Researcher: The target is a PqqD family protein from an Oscillospiraceae bacterium: MKLKYNFVMNKVADKTVAVAVGDDLANFGGFIKMNDTGAFIFGLLKKDITKEEIINAVMNEYEGVTKPEAEASVSEFLDQLKQSDVIE

The starting design is a 91-residue minibinder: SKLEKFIEIMEEVLRIAEEVKEDPKEEKIEEARKLIIKGFQVLIGEGAKVRIKNLGDDKKEFTFEEYVGLARVLKDIFEKELEEELAALNQ

Co-folded model of the target and the binder:
């Protein structure tokens, strides 16, 4: 799975915003606001990646996160992305 | 160009921030938000729906200062897009 559009990501205060650029503006005009964990997952989706790989990456990045906790957080975030129609 | 108009609108947000010396009122937050939305409408067409998404547990509206920060980031992003567009025309 991966993001449908080419997003540029930048920090705004303690949040991250993602903005589609180039020809993809015709299909996504606006911005996506997310926290640091969301931004980490979002950044992985710039390339084709599996859910299991995302879960493993979260566990490696964040100390003290158990596999069930990582799976729940990743699943919820991916569901939000699917509902926003921004992943393939 | 639409990119130049977008950048001008972000500069309007930044100019408003320079004029607000003290605690910004809710009216200034709304003005900044409306200008950012107007900028995207210029890029994607008047009347098109601007998509603003909050992902994760962060449902909080941006403060005035956060909208100013957003405008600065958007200006920088789309200045780079404009430079690339102009460079392609010179090939």

What does the site look like?

Modeller: Every structure and binding effect discussed here is computed, not measured. The binder's strand pairs with the target backbone at Gly29, Phe31 and Lys33. Just beyond it, binder Leu55 rests against target Ile32, Phe77 and Leu81. The binder's second and third helices cover a largely hydrophobic surface that includes target Val8, Val12, Val17, Val19 and Val21.

Researcher: Binder Phe40, in the second helix, touches target Val19 and Gly30, while loop residue Asp58 forms a salt bridge with target Lys15. What is the expected binding outcome of F40M with D58E?

Modeller: Probably diminished binding. Met40 shifts to target Phe31, and Glu58 loses the salt bridge despite keeping its charge. Either mutation could be responsible.

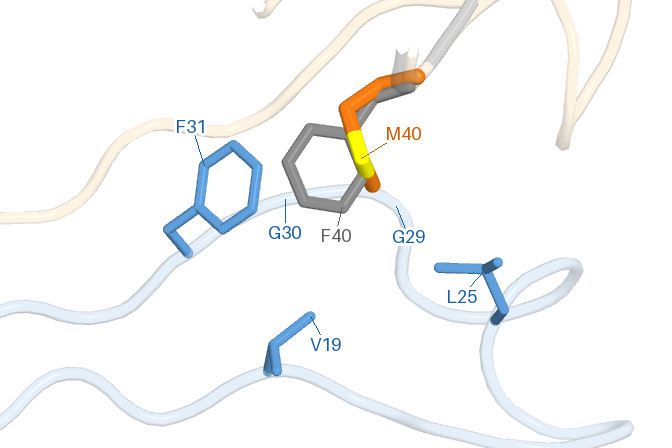
F40M near target Val19, Gly30 and Phe31, with the old side chain gray, the new one orange and target residues blue. Dashes in these pictures mark polar contacts in a single prediction; the text counts only contacts that most of the models share.

Researcher: Is F40Y alone, at that same contact with target Val19 and Gly30, predicted to bind more strongly than the incumbent, our best design so far, or more weakly?

Modeller: Neither; predicted binding is about equivalent, so Phe40 stays. Tyrosine lies against target Gly29 and Gly30 and hydrogen-bonds to the latter's backbone, but leaves Val19. The gain and loss may cancel.

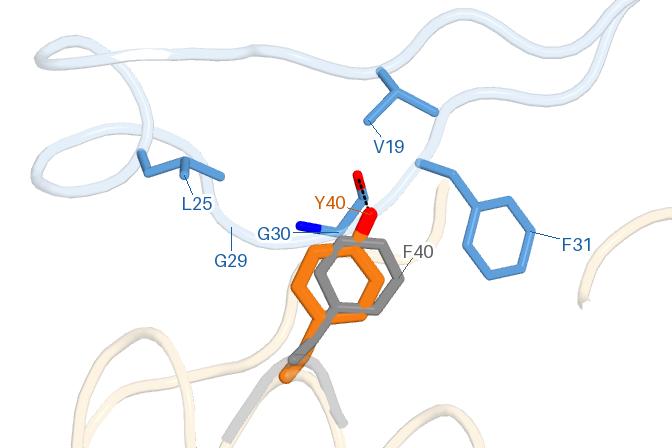
F40Y beside target Val19, Gly29 and Gly30.

Researcher: I need a binder at least as good as the incumbent. Does F40H with D58W, changing the residues that meet target Val19, Gly30 and Lys15, clear that bar?

Modeller: No, it is predicted to fall far short. His40 touches target Gly30 and Phe31 but not Val19, and Trp58 finds no lasting partner. Losing hydrophobic packing and a charge pair together plausibly explains it.

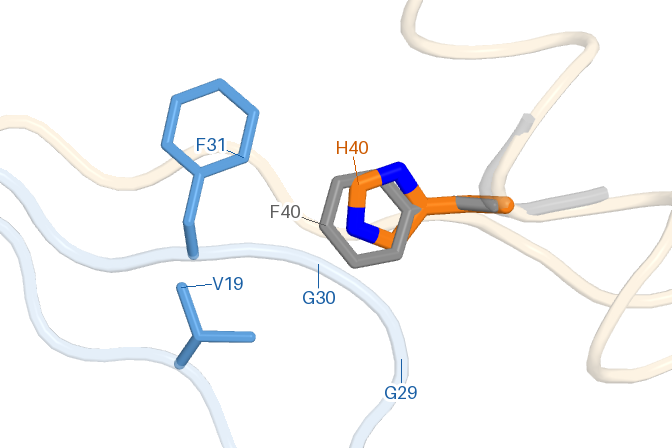
F40H near target Val19, Gly30 and Phe31.

Researcher: Binder Arg51, in the strand, touches target Phe28 and hydrogen-bonds to the backbones of target Asn27 and Ser84. What should we expect from R51N?

Modeller: Probably unchanged binding, so the incumbent stands. Asparagine trades those bonds for one to the backbone of target Gly29, keeping the Phe28 contact and the strand pairing. This suggests arginine's long reach is dispensable.

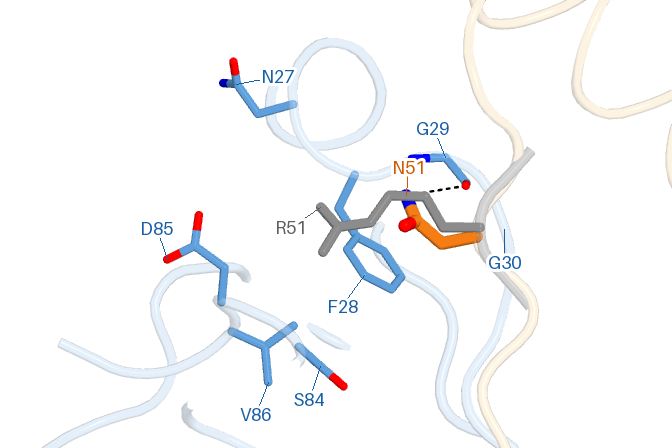
R51N among target Asn27, Phe28, Gly29 and Ser84.

Researcher: Binder Leu70, in the third helix, covers target Val12, Val17 and Phe31. Is L70A modelled as stronger or weaker?

Modeller: Neither; it is predicted to bind about equally and is not adopted. Of those partners, alanine retains only Phe31. New contacts elsewhere, including binder Phe40 and Ile44 against target Leu25, may compensate.

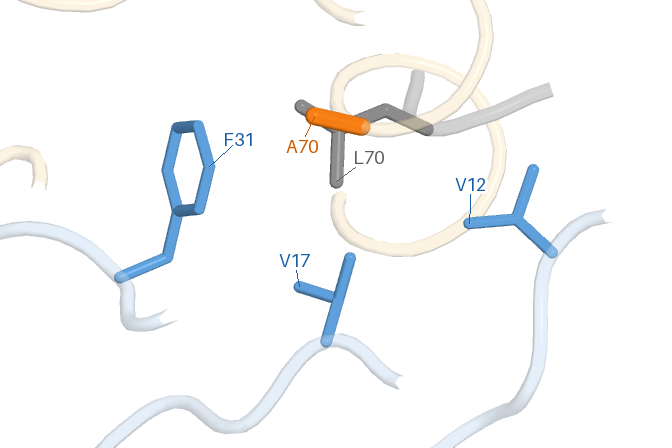
L70A facing target Val12, Val17 and Phe31.

Researcher: Binder Lys49, in a loop, only grazes target Gly29. Does K49Q measure up to the incumbent?

Modeller: Yes, it roughly matches it in the predictions, without replacing it. Glutamine makes the same glancing contact, so this position seems to contribute little.

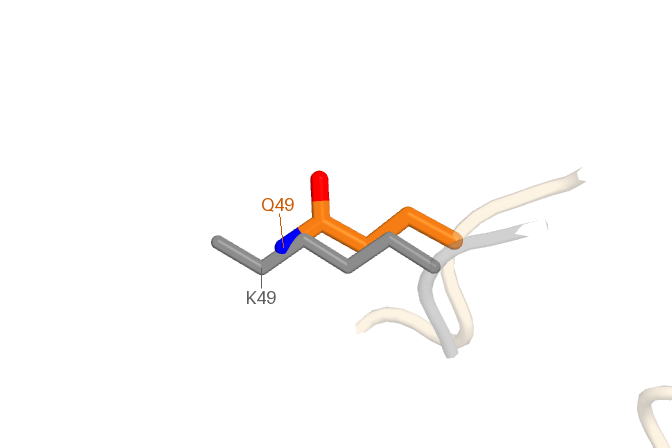
K49Q, with no target residue near enough to draw.

Researcher: Binder Glu81, in the third helix, touches target Val21 and hydrogen-bonds to the Gly22 backbone. What is expected from E81D together with F40W and D58S, at the target Val19 and Lys15 contacts?

Modeller: Probably diminished binding. Trp40 keeps target Val19 and Gly30 and adds Leu25, but Ser58 and Asp81 both disengage. Those losses may outweigh the larger ring's packing, though tryptophan's own effect is not isolated.

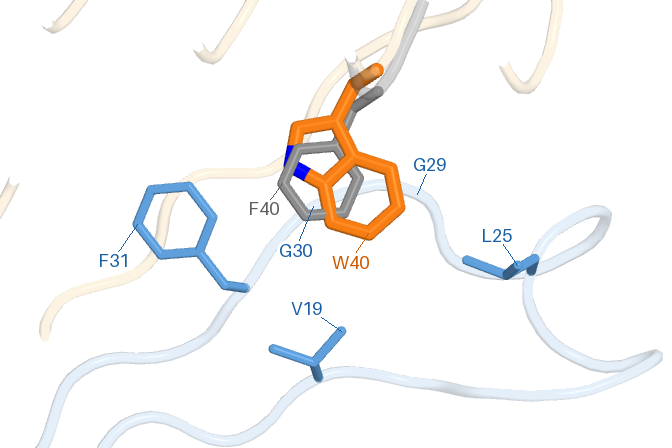
F40W beside target Val19, Leu25 and Gly30.

Researcher: E61Y changes a binder loop residue that brushes target Lys33, and L70M changes the leucine over target Val12, Val17 and Phe31. Is this double mutant predicted to be stronger or weaker?

Modeller: Weaker, by prediction. Tyr61 has no persistent contact, and Met70 loses target Val12. Binder Leu55 also leaves target Phe77. Since Ala70 gave up Val12 without a clear penalty, that loss alone is an unlikely explanation.

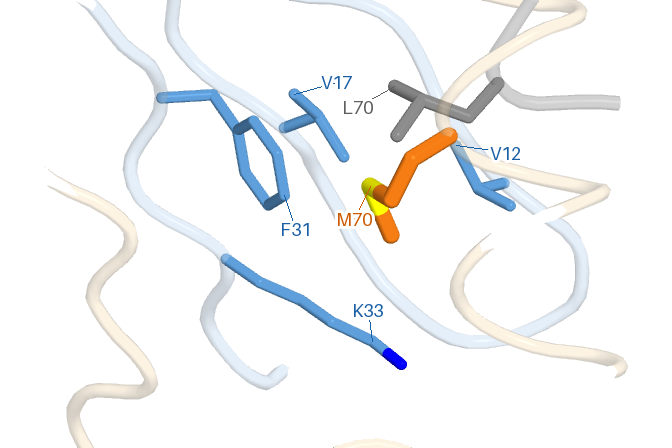
L70M near target Val12, Val17 and Phe31.

Researcher: Binder Ile44, in the second helix, meets target Gly29, and Ile77, in the third, meets target Val8 and Val19. Do I44E and I77A, plus D58E at the salt bridge, clear the bar?

Modeller: No, predicted binding falls far short. Glu44 still touches target Gly29, but Ala77 only skims target Val8 and Glu58 disengages. Binder Phe40 also leaves target Val19. Uncovering the valines and breaking the salt bridge probably hurt, as might placing an unpaired charge against the target.

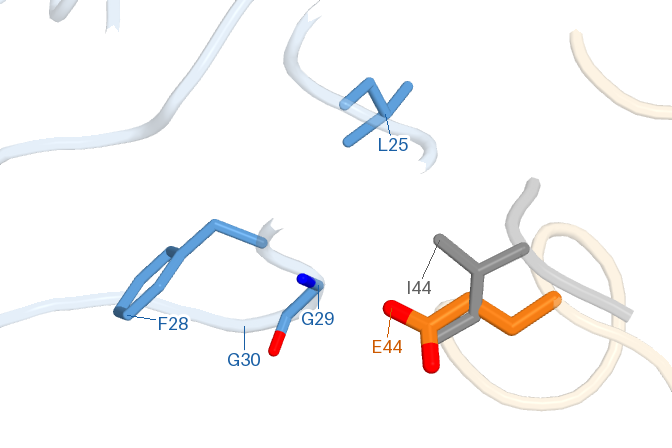
I44E near target Leu25, Phe28 and Gly29.

Researcher: Binder Ile36, in the second helix, scarcely reaches target Phe31. Glu66, in the third, touches target Ala13 and sits near the like-charged Asp14. What is the expected outcome of I36F with E66F?

Modeller: Probably diminished binding. Both rings reach target Phe31, and Phe66 also meets target Val12, Val17 and Lys33. However, binder Phe40 loses target Val19, and binder Lys60 loses its backbone hydrogen bond to target Lys33. The added bulk may disturb the existing fit.

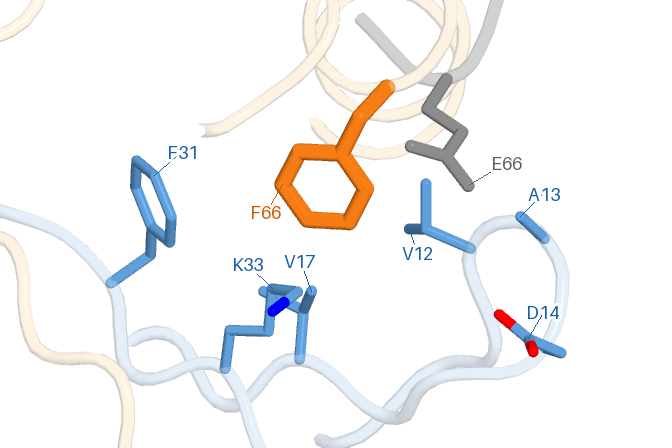
E66F among target Val12, Val17, Phe31 and Lys33.

Researcher: Binder Glu65, in the third helix, has no stable contact with the target. Does E65R give a stronger or a weaker predicted binder?

Modeller: A stronger one in the predictions, and it becomes the incumbent. Arg65 has no stable contact either, so contacts don't explain the gain. Reversing a charge in this glutamate-rich stretch might ease repulsion within the binder.

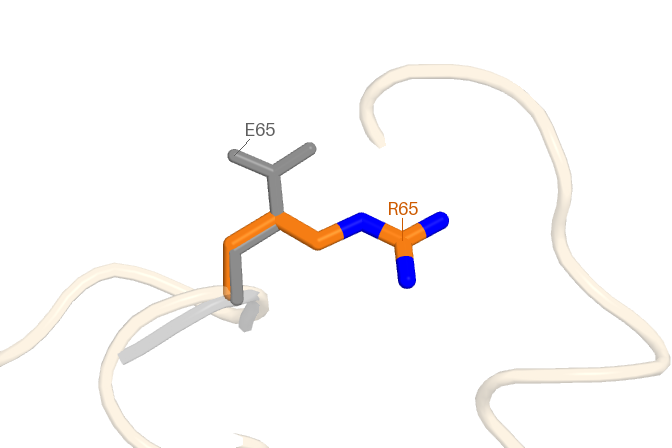
E65R, with no target residue within drawing range.

Researcher: Binder Leu43, in the second helix, grazes target Leu25; Asn54, in the strand, touches target Lys33; and Glu81 holds target Val21 and Gly22. Does adding L43F, N54H and E81D meet the new bar?

Modeller: No, it is predicted to fall short. Phe43 settles against target Leu25 and His54 hydrogen-bonds to target Lys33, but Asp81 hardly reaches its former partners. Aspartate, one carbon shorter, has lost that grip in both mutants carrying it, making it a plausible but unproven cause.

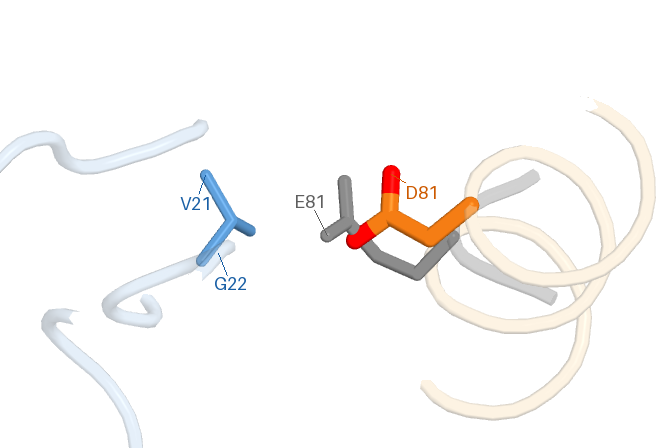
E81D beside target Val21 and Gly22.

Researcher: Binder Arg51 pairs through its backbone with target Gly29 and Phe31, and loop residue Gly56 makes a backbone hydrogen bond to target Gln80. What is expected from R51P with G56S?

Modeller: Probably diminished binding. Ser56 adds hydrogen bonds to target Asn35, but Pro51 loses the pairing with target Gly29, along with arginine's side-chain bonds. Proline has no backbone NH to donate. The tolerated Asn51 kept that pairing, so breaking it is a likely cost.

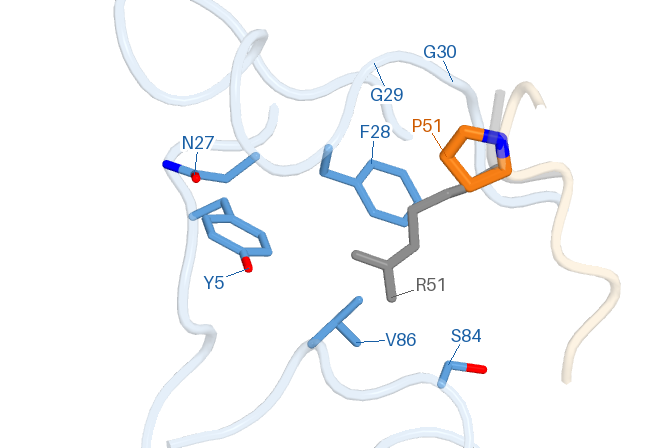
R51P near target Phe28, Gly29 and Gly30.

Researcher: Binder Lys53, in the strand, lies against target Ile32 and Ser84, while Leu89, late in the third helix, has no regular target partner. Is K53I with L89A predicted to be stronger or weaker?

Modeller: Stronger, as modelled, and both mutations join E65R in the incumbent. Ile53 preserves the strand pairing and both contacts and adds target Phe28, while binder Leu55 gains target Met34. A beta-branched hydrophobic residue suits both a strand and these neighbours. Ala89 remains off the interface, so K53I is the likelier contributor, though it is not isolated.

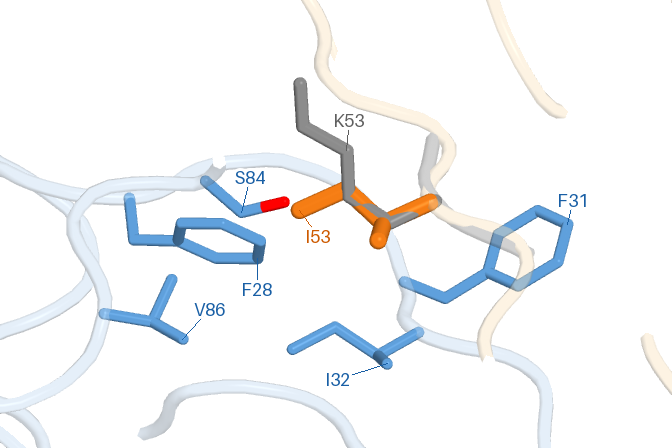
K53I among target Phe28, Ile32 and Ser84.

Researcher: Binder Phe6, in the first helix, is off the interface; Gly56 bonds to target Gln80; and Gly69, in the third helix, brushes target Val12. Does the F6A, G56A and G69D mutant clear the bar?

Modeller: Yes, it is predicted to surpass it, and all three are carried forward. Ala56 exchanges the Gln80 bond for backbone pairing with target Lys33 and nestles against target Lys15 and Met34. Neighbouring binder Asp57 gains a hydrogen bond to target Asn35. Ala6 and Asp69 add no contacts, which points to a better-seated loop without proving G56A responsible.

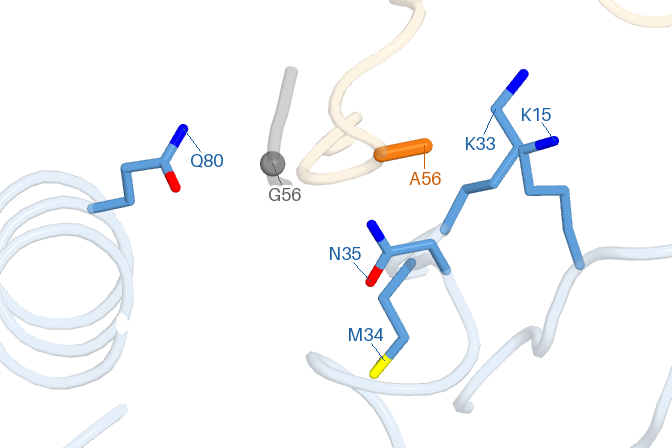
G56A near target Lys15, Lys33, Met34 and Gln80.

Researcher: In this incumbent, binder Phe40 touches target Val19, Gly29 and Gly30. What is the expected outcome of F40Y here?

Modeller: Probably diminished binding. Tyrosine again swaps target Val19 for a hydrogen bond to the Gly30 backbone, and binder Glu81 loses target Leu25. Phenylalanine now reaches target Gly29 already, so the formerly neutral trade may offer less in return.

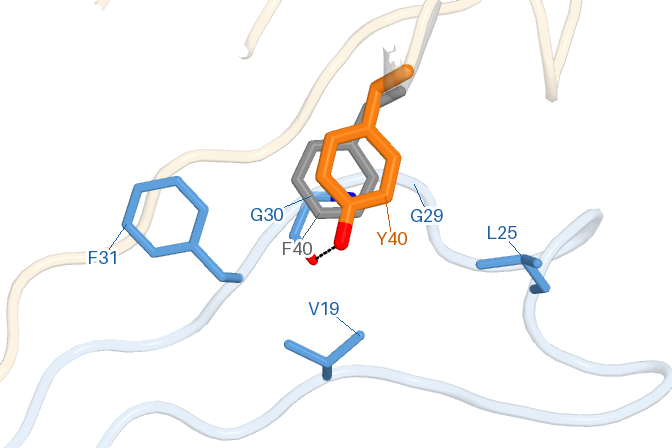
F40Y next to target Val19, Leu25, Gly29 and Gly30.

Researcher: Binder Arg51 contacts target Phe28 and Ser84, loop residue Lys59 skims target Gln80, and Leu70 still covers target Val12, Val17 and Phe31. Is R51N with K59S and L70V predicted to be stronger or weaker?

Modeller: Weaker, in the predictions. Asn51 keeps the strand pairing, Ser59 has no lasting contact, and Val70 retains only target Phe31. Binder Ile44 also loses target Ala26 and Gly29. R51N and a smaller residue at 70 were each tolerated earlier, so small losses may be adding up.

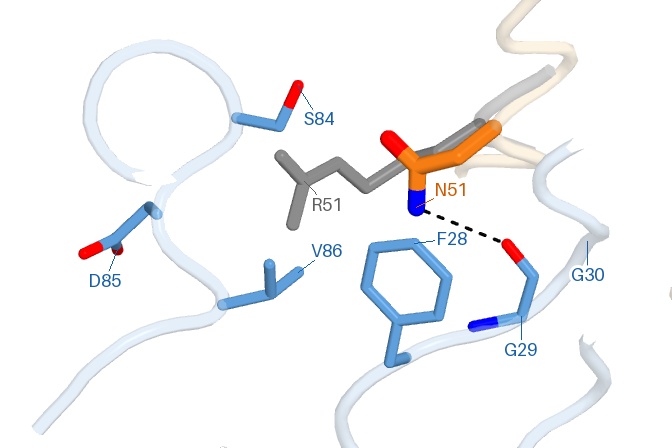
R51N beside target Phe28, Gly29 and Ser84.

Researcher: Which design comes out best overall?

Modeller: The one carrying F6A, K53I, G56A, E65R, G69D and L89A. It is predicted to bind far better than the start, with a confidently modelled interface: SKLEKAIEIMEEVLRIAEEVKEDPKEEKIEEARKLIIKGFQVLIGEGAKVRIINLADDKKEFTFREYVDLARVLKDIFEKELEEELAAANQ

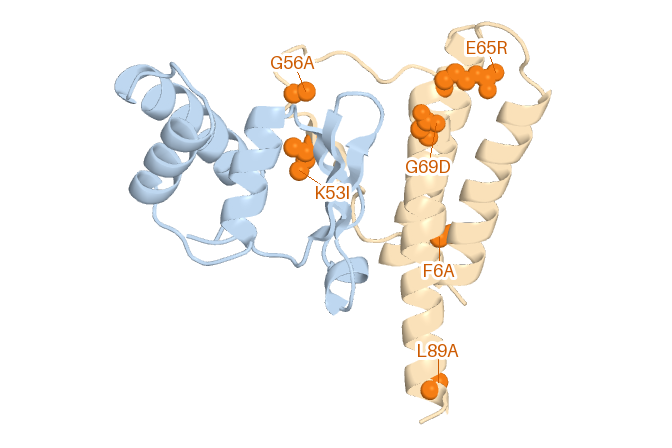
The final complex, with the target pale blue, the binder pale orange and side chains that differ from the start as orange spheres.

Researcher: What does this target want from a binder?

Modeller: The predictions favor a strand paired with target Gly29, Phe31 and Lys33 and flanked by hydrophobic packing. On the binder, that means arginine or asparagine at 51, isoleucine at 53, leucine at 55 and a small alanine at 56. Binder Phe40, Phe62, Leu74 and Ile77 cover the target's valines, as does Leu70, although alanine is tolerated there. At the edges, the favored acids have particular lengths: binder Asp58 for target Lys15, and binder Glu81 for target Val21 and Gly22. Binder Arg65 is favored without direct contact.

The predictions discourage proline at binder position 51, replacing Phe40 or Asp58, shortening Ile77 or Glu81, glutamate at 44, and large rings at both 36 and 66. Most of those warnings come from combined mutations, so individual blame is uncertain. Several mutants gain contacts yet lose predicted affinity, so weigh each new contact against what it displaces.